Nanobody edits against a FecR domain-containing protein

An aspartate in a loop, ringed by charged and aromatic binder side chains, marks the site studied here on a FecR domain-containing protein from Pseudomonadota. All structures and binding outcomes below are model predictions, and none comes from an assay.

The target, possibly one domain of the protein: MLVAAMACVVAQPAMAEIGRIKNVTSGVEVIRDGRAIPARPGLKLEQGDVISTGTSGRVGITLADDSRMAMGPNSRITLDEFEYDRRRQTGRSVTSVNRGSLGVTSGNITRTGRDAMRVRTPTSTLGVRGTTFVVEVAE

The starting nanobody: DVQLQESGGGLVQAGGSLRLSCAASGSTSGLIIMGWWRQAPGKEREFVARISFNGYAKLADSVKGRFTISIDSAENTLALQMNRLKPEDTAVYYCFAVGDNTYWGQGTQVTVSS

Co-folded model of the target and the binder:
């Protein structure tokens, strides 16, 4: 009967997925581990992904804690770290804005600790405590 | 342009260790991630490890606990410490770097004999 129990090995933890692309225009690229991945609605995002938008590119992202992020044109972000455990109420999220702009609406991860969600820029690190904010990086 | 030069490959017995290095030169100020892929004879390239210049690392499941990745951001030099090597680790190891573009090295051979 339970050769299906052996199939549980196939269902190895999907520790890689931390969020998804909700909407995306043309002019958006995702780089994972040095290789380009087609950016389309529903694409599962992983820790370490780099997301870049060109001059007309826009993308909306929902993270596993229901945080939402939006990128406008000419932007690049890196999903440095994301860990969220709803059951244990622990979490840590670090996103770098390498250039351009990022809008953030925080989700449930902020309930796990004062500094659970952080956004980095080339010059600073911002702790997320409000519900919605925008980060802009010149150049 | 960014140029990547791998070094440290060679022949080693199973159970041994090697340390690979990858030096980045040229227009390196925009680099954000460096890492390694490998290709065994007759197989497709396989992700090994990567690290951001902020220190966030990822390793493939097949090498976790045995390999360690690090970066010296002052010298733009990536290292891969490979311990408890197995014959299955035999491959050409390619360095990559991500910035405005993705750059690749020429590869360095690692051969693990039983």

Numbering is sequential along each chain, not an antibody scheme. The aspartate is target Asp33, which meets binder Trp37, Phe47, Arg50, Lys58 and Phe96. The binder's CDR loops also reach across the neighbouring target strands. Each round edits the working design, the best binder so far.

Round 1 changes lysine 58 to serine in CDR2 and threonine 102 to arginine in CDR3. Lys58 forms salt bridges with target Asp33 and Glu46, and Thr102 rests on target Gly34. The predicted effect is strongly negative, and the pair is dropped. No reliable pose emerges, but serine is too short and lacks the charge to replace those salt bridges, which may contribute.

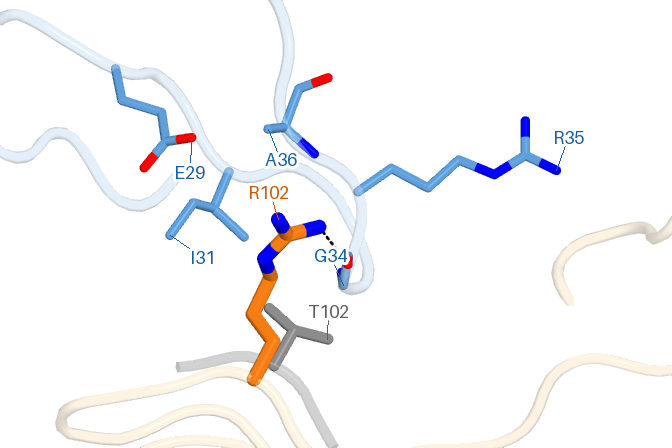
Threonine 102 to arginine near target Glu29, Ile31, Gly34 and Arg35, with the old side chain gray, the new one orange and the target blue. Here and below, any dashes link polar atoms that lie close in one sampled model; the text follows the consensus of the predictions, so the two can differ.

Round 2 changes isoleucine 33 to valine in CDR1 and phenylalanine 96 to leucine in CDR3. Ile33 grazes target Gly48, Val50 and Thr78, while Phe96 covers target Asp33 and Gly34. Computed binding goes down sharply, so neither edit stays. The model cannot place this variant with confidence. A flat ring may fit the exposed backbone at a glycine better than branched leucine does.

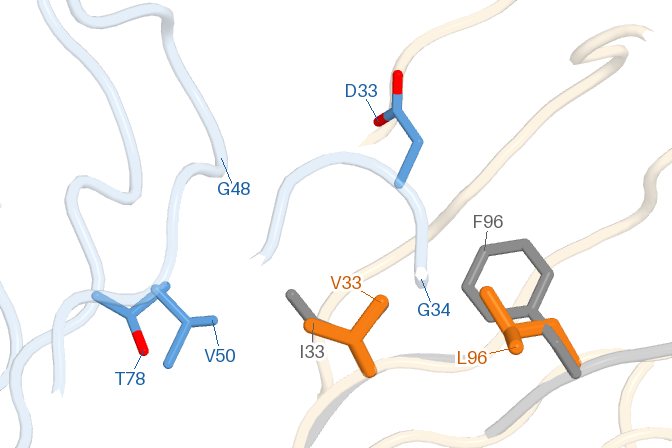
Isoleucine 33 to valine and phenylalanine 96 to leucine, overlaid on the earlier pose near target Asp33, Gly34, Val50 and Thr78.

Round 3 changes isoleucine 32 to proline in CDR1 and asparagine 54 to serine in CDR2. Ile32 lies against target Val50 and Asn98, and Asn54 hydrogen-bonds to target Ser96. The pair is predicted to improve binding and enters the working design. Pro32 extends its contacts to target Arg76 and Thr78, while Ser54 only brushes target Asp80, Ser96 and Arg120. Binder Val98 now meets target Val50, and hydrogen bonds join the binder Gly30 backbone to target Arg76 and binder Thr102 to the target Gly34 backbone. Closer seating may explain the gain, though neither edit is isolated.

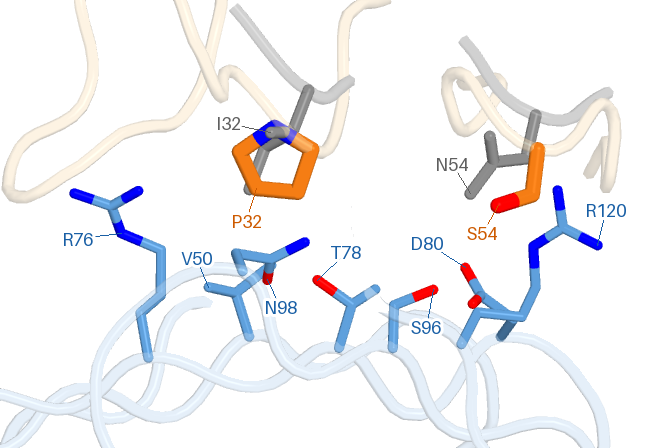
Isoleucine 32 to proline and asparagine 54 to serine near target Val50, Arg76, Thr78, Ser96 and Asn98.

Round 4 changes serine 29 to arginine in CDR1 and serine 52 to tyrosine in CDR2. Ser29 has no lasting target contact, whereas Ser52 hydrogen-bonds to target Asp80. These edits are expected to hurt considerably and are discarded. The pose is uncertain, but tyrosine may be too bulky where a small hydroxyl already reaches the carboxylate.

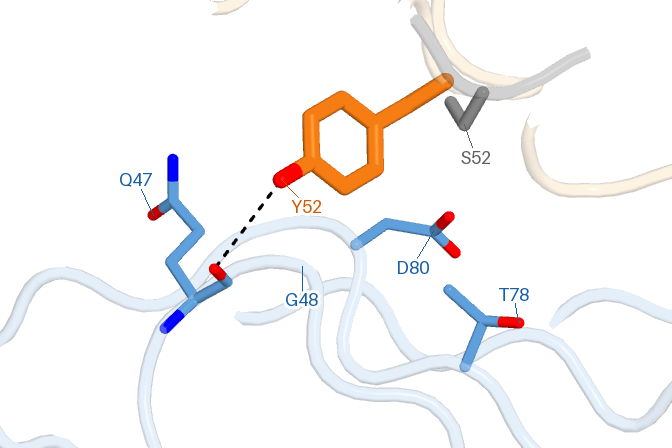
Serine 52 to tyrosine near target Gln47, Gly48, Thr78 and Asp80.

Round 5 changes proline 32 to isoleucine and isoleucine 33 to methionine. Pro32 contacts target Val50, Arg76, Thr78 and Asn98, and Ile33 leans on target Thr78. Computed binding goes up, and both edits carry forward. The restored Ile32 keeps all of proline's partners except Thr78, and Met33 lightly touches target Gly48, Val50 and Thr78. The contacts that binder Gly30, Val98 and Thr102 gained in round 3 disappear, so the contacts do not explain the improvement. Proline is evidently dispensable.

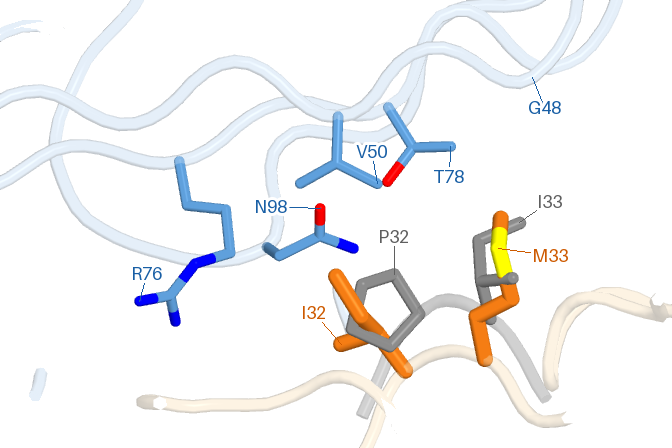
Proline 32 to isoleucine and isoleucine 33 to methionine near target Gly48, Val50, Arg76, Thr78 and Asn98.

Round 6 changes isoleucine 32 to threonine and lysine 58 to asparagine. Ile32 sits against target Val50, Arg76 and Asn98, and Lys58 lies along target Asp33 in a salt bridge. Together they are predicted to impair binding severely and are set aside. No dependable complex results. Lost nonpolar surface and a lost charge pair are both plausible causes.

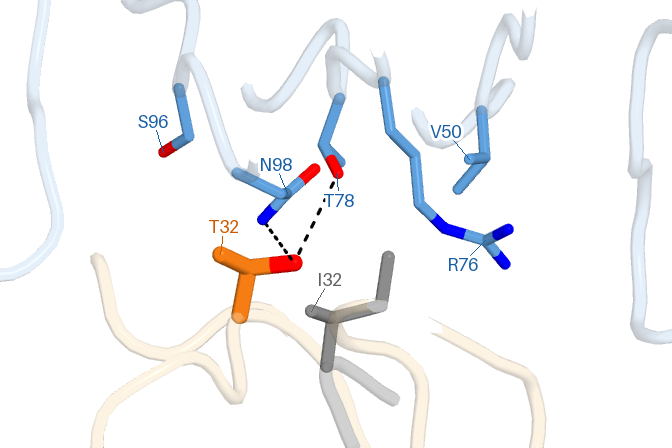
Isoleucine 32 to threonine near target Val50, Arg76 and Asn98.

Round 7 changes serine 54 to threonine and, in CDR3, valine 98 to tryptophan. Ser54 skims target Asp80 and Ser96, and Val98 makes a hydrophobic contact with target Ile31. The predicted effect is large and negative, leaving the working design unchanged. The variant finds no convincing pose, perhaps because an indole overfills the space that valine occupies.

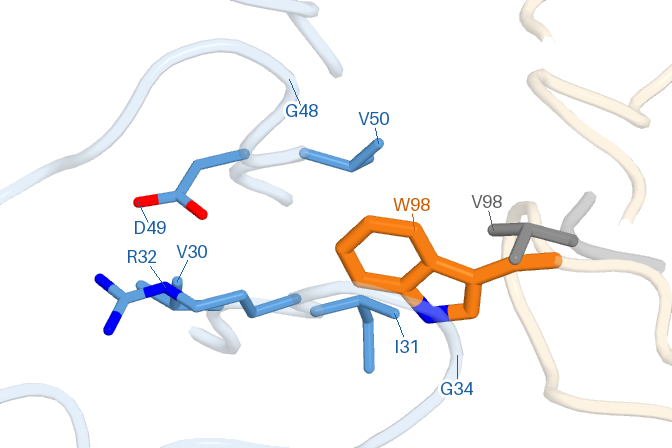
Valine 98 to tryptophan, overlaid on the earlier pose near target Ile31, Gly34, Gly48 and Val50.

Round 8 changes arginine 50 to glycine and serine 54 to lysine, both in CDR2. Arg50 forms a salt bridge with target Asp33 and a hydrogen bond to the target Gln47 backbone, while Ser54 lightly meets target Asp80 and Ser96. Computed binding goes down steeply, and the edits are not kept. Gly50 makes no persistent contact, and Lys54 only grazes target Ser96, Arg120 and Thr121. Binder Lys58 regains its salt bridge with target Glu46, which apparently cannot offset the missing arginine, the positive charge added near Arg120, or both.

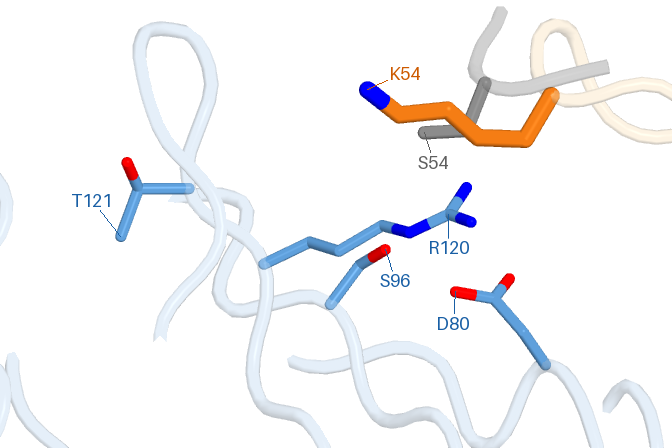
Serine 54 to lysine near target Asp80, Ser96, Arg120 and Thr121.

Round 9 applies lysine 58 to serine and threonine 102 to arginine to the current working design. Lys58 pairs with target Asp33, and Thr102 rests on target Gly34. The combination is again expected to hurt greatly and is dropped. This time the contacts can be read. Ser58 loses touch with the target, while Arg102 forms a salt bridge with target Glu29 and lies against target Ile31, Arg35 and Ala36. Binder Trp37 also settles against target Asp33. The new charge pair seems a poor exchange for the one at Asp33.

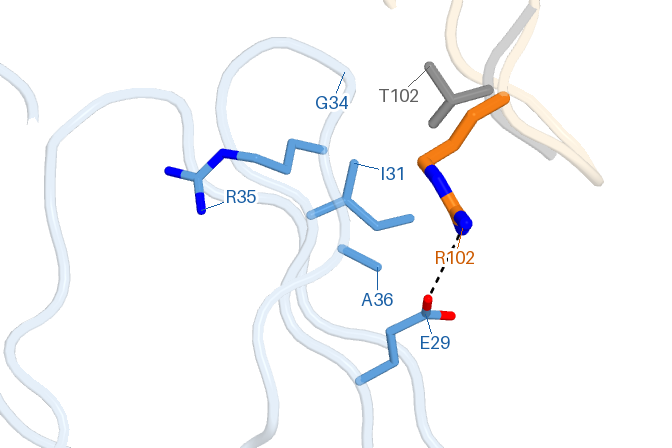
Threonine 102 to arginine, with the old binder overlaid on the new pose, near target Glu29, Ile31, Arg35 and Ala36.

Round 10 changes isoleucine 32 to phenylalanine and threonine 102 to leucine. Ile32 contacts target Val50, Arg76 and Asn98, and Thr102 adjoins target Gly34. A large predicted loss of binding rules the pair out. The placement is unreliable, but both replacements are bulkier, so crowding is a possible reason.

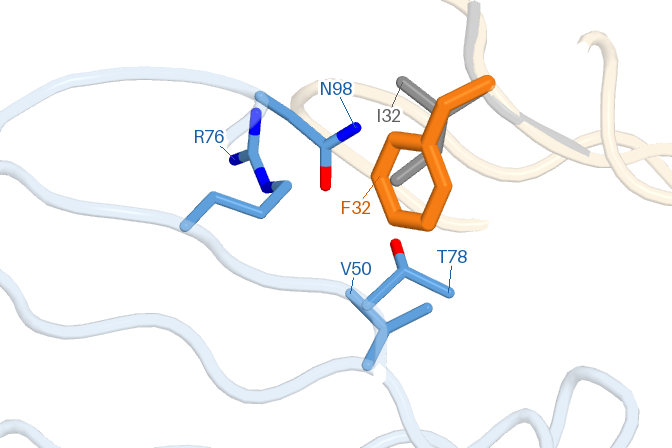
Isoleucine 32 to phenylalanine, overlaid on the earlier pose near target Val50, Arg76, Thr78 and Asn98.

Round 11 changes glycine 30 to serine in CDR1 and phenylalanine 53 to tyrosine in CDR2. Neither old residue touches the target consistently. The predicted effect is positive, and both edits join the working design. Ser30 and Tyr53 make no regular target contact either, so the interface offers no direct explanation. An influence on loop shape is conceivable.

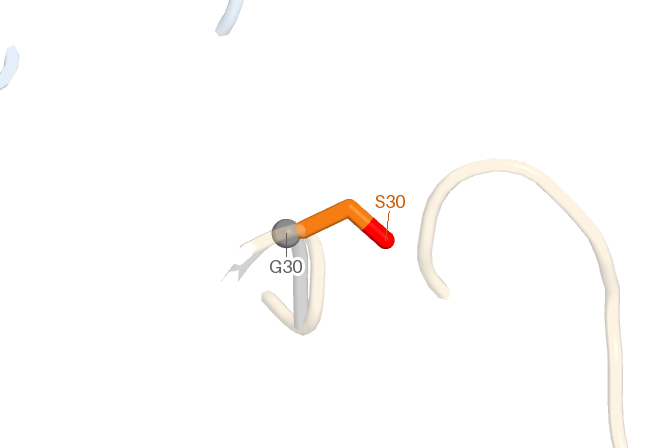
Glycine 30 to serine, with no target residue close enough to be drawn.

Round 12 changes serine 52 to phenylalanine and tyrosine 56 to tryptophan, both in CDR2. Ser52 brushes target Asp80, and Tyr56 lies across target Asp80 and Glu81. The pair is predicted to impair binding markedly and is discarded. The pose shifts, bringing Phe52 against target Gly48 and Thr78, and Trp56 against target Gln47 and Gly48. Binder Ile32 and Asp100 both lose target Arg76, and binder Arg50 loses its hydrogen bond to target Gln47. The larger rings probably find room only by displacing the binder.

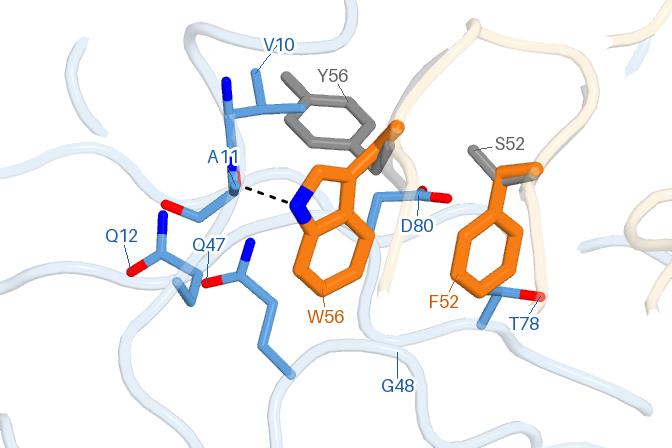
Tyrosine 56 to tryptophan and serine 52 to phenylalanine, with the old binder overlaid on the new pose, near target Gln47, Gly48, Thr78 and Asp80.

Round 13 changes tyrosine 56 to methionine and, in CDR3, glycine 99 to leucine. Tyr56 covers target Asp80 and Glu81, and the Gly99 backbone hydrogen-bonds to target Arg76. Computed binding goes down, though less drastically, and neither edit is retained. Met56 reaches only Glu81, and Leu99 preserves the backbone bond. Binder Thr102 gains a hydrogen bond to the target Gly34 backbone, but binder Asp100 loses a salt bridge with target Arg99. That loss and methionine's narrower coverage may both matter.

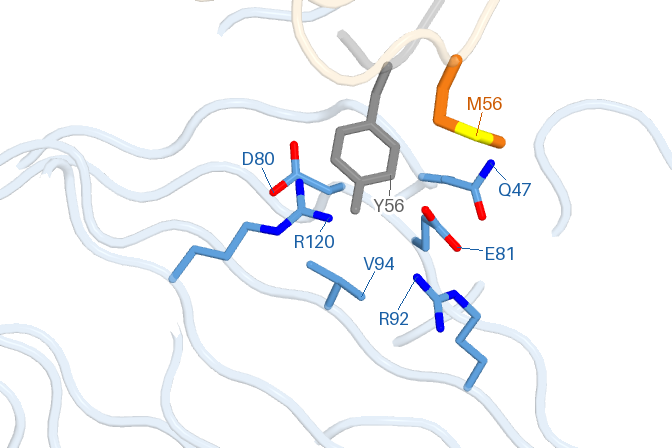
Tyrosine 56 to methionine near target Asp80, Glu81, Arg92 and Val94.

Round 14 changes isoleucine 32 to glutamine and phenylalanine 96 to leucine. Ile32 nestles by target Val50, Arg76 and Asn98, and Phe96 covers target Asp33 and Gly34. The edits are expected to hurt substantially and are left behind. No trustworthy pose is found. A polar amide may suit Val50 poorly, but Leu96 also appears in round 2 and could be responsible.

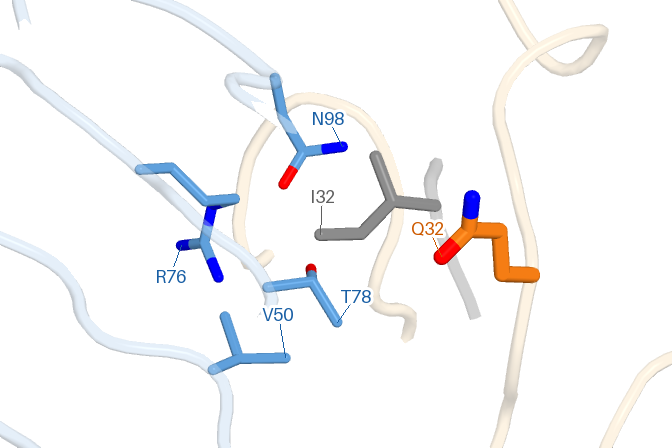
Isoleucine 32 to glutamine near target Val50, Arg76, Thr78 and Asn98.

Round 15 changes serine 54 to aspartate and, in CDR3, aspartate 100 to glutamate. Ser54 skims target Ser96 and Arg120, and Asp100 forms salt bridges with target Arg76 and Arg99. The predicted effect is strongly negative, so the working design stands. Glu100 keeps both salt bridges. Asp54 pairs with target Arg120 but also comes close to the like charge of target Asp80. Repulsion there is a likely cause, although glutamate's extra length may carry a cost too.

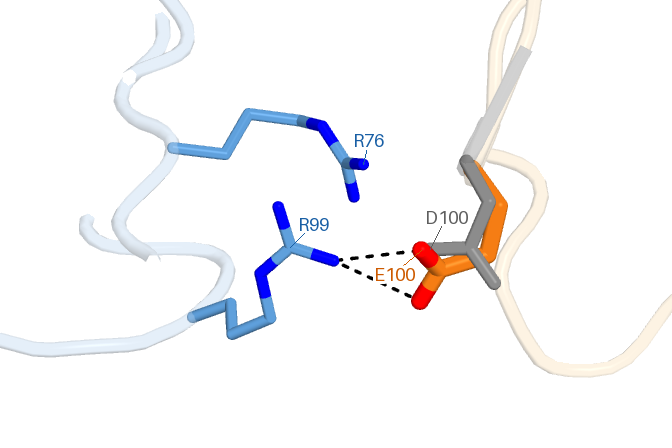
Aspartate 100 to glutamate near target Arg76 and Arg99.

Round 16 changes tyrosine 56 to tryptophan and phenylalanine 96 to tryptophan. Tyr56 rests on target Asp80 and Glu81, and Phe96 on target Asp33 and Gly34. Computed binding goes down by a wide margin, and the variant is dropped. Its position on the target is unresolved. One or both sites may accommodate only a single ring.

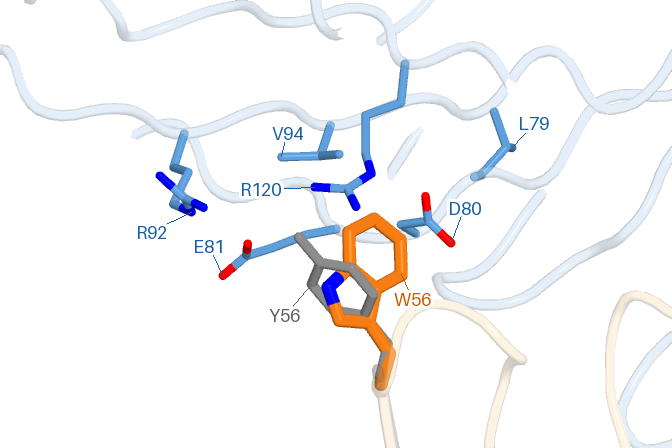
Tyrosine 56 to tryptophan, overlaid on the earlier pose near target Asp80, Glu81, Arg92 and Val94.

Round 17 changes tyrosine 56 to aspartate and valine 98 to isoleucine. Tyr56 spans target Asp80 and Glu81, and Val98 meets target Ile31. This pair is predicted to impair binding heavily and is not adopted. The model settles on no clear pose. Trading a broad ring for a carboxylate beside acidic target residues is the more obvious suspect.

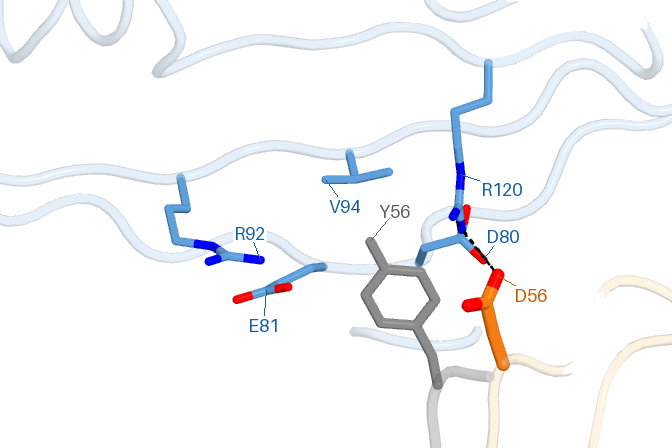
Tyrosine 56 to aspartate near target Asp80, Glu81, Arg92 and Arg120.

The best design is that of round 11, with a confidently modelled interface and far better predicted binding than the start. Its net edits are glycine 30 to serine, isoleucine 33 to methionine, phenylalanine 53 to tyrosine and asparagine 54 to serine, all at positions with little or no final target contact.

Its sequence: DVQLQESGGGLVQAGGSLRLSCAASGSTSSLIMMGWWRQAPGKEREFVARISYSGYAKLADSVKGRFTISIDSAENTLALQMNRLKPEDTAVYYCFAVGDNTYWGQGTQVTVSS

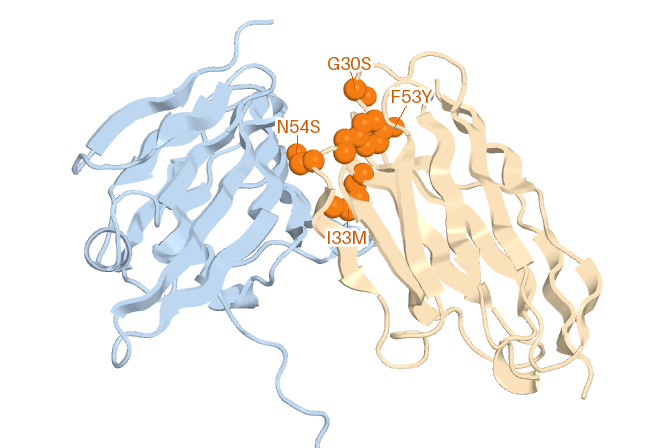
The final complex, with the target pale blue, the binder pale orange and side chains that differ from the start as orange spheres.

Because the edits come in pairs, preferences at single positions are inferences. The predictions favor a binder that surrounds target Asp33 with positive charges at Arg50 and Lys58 and aromatic rings at Trp37, Phe47 and Phe96. Binder Asp100 supplies the negative charge for target Arg76 and Arg99, supported by the binder Gly99 backbone at Arg76. Compact aliphatic side chains suit the hydrophobic spots, with binder Ile32 (or proline) on target Val50 and binder Val98 on target Ile31. Binder Tyr56 is favored over target Asp80 and Glu81, binder Thr102 beside target Gly34, and small neutral serines at binder positions 52 and 54.

The predictions argue against removing the charge at binder position 50 or 58, adding one at 54, placing an acid at 56, making 32 polar or replacing the ring at 96 with leucine. They also disfavor larger rings at binder positions 32, 52, 56, 96 and 98. They favor keeping the central contacts intact and making modest changes around them.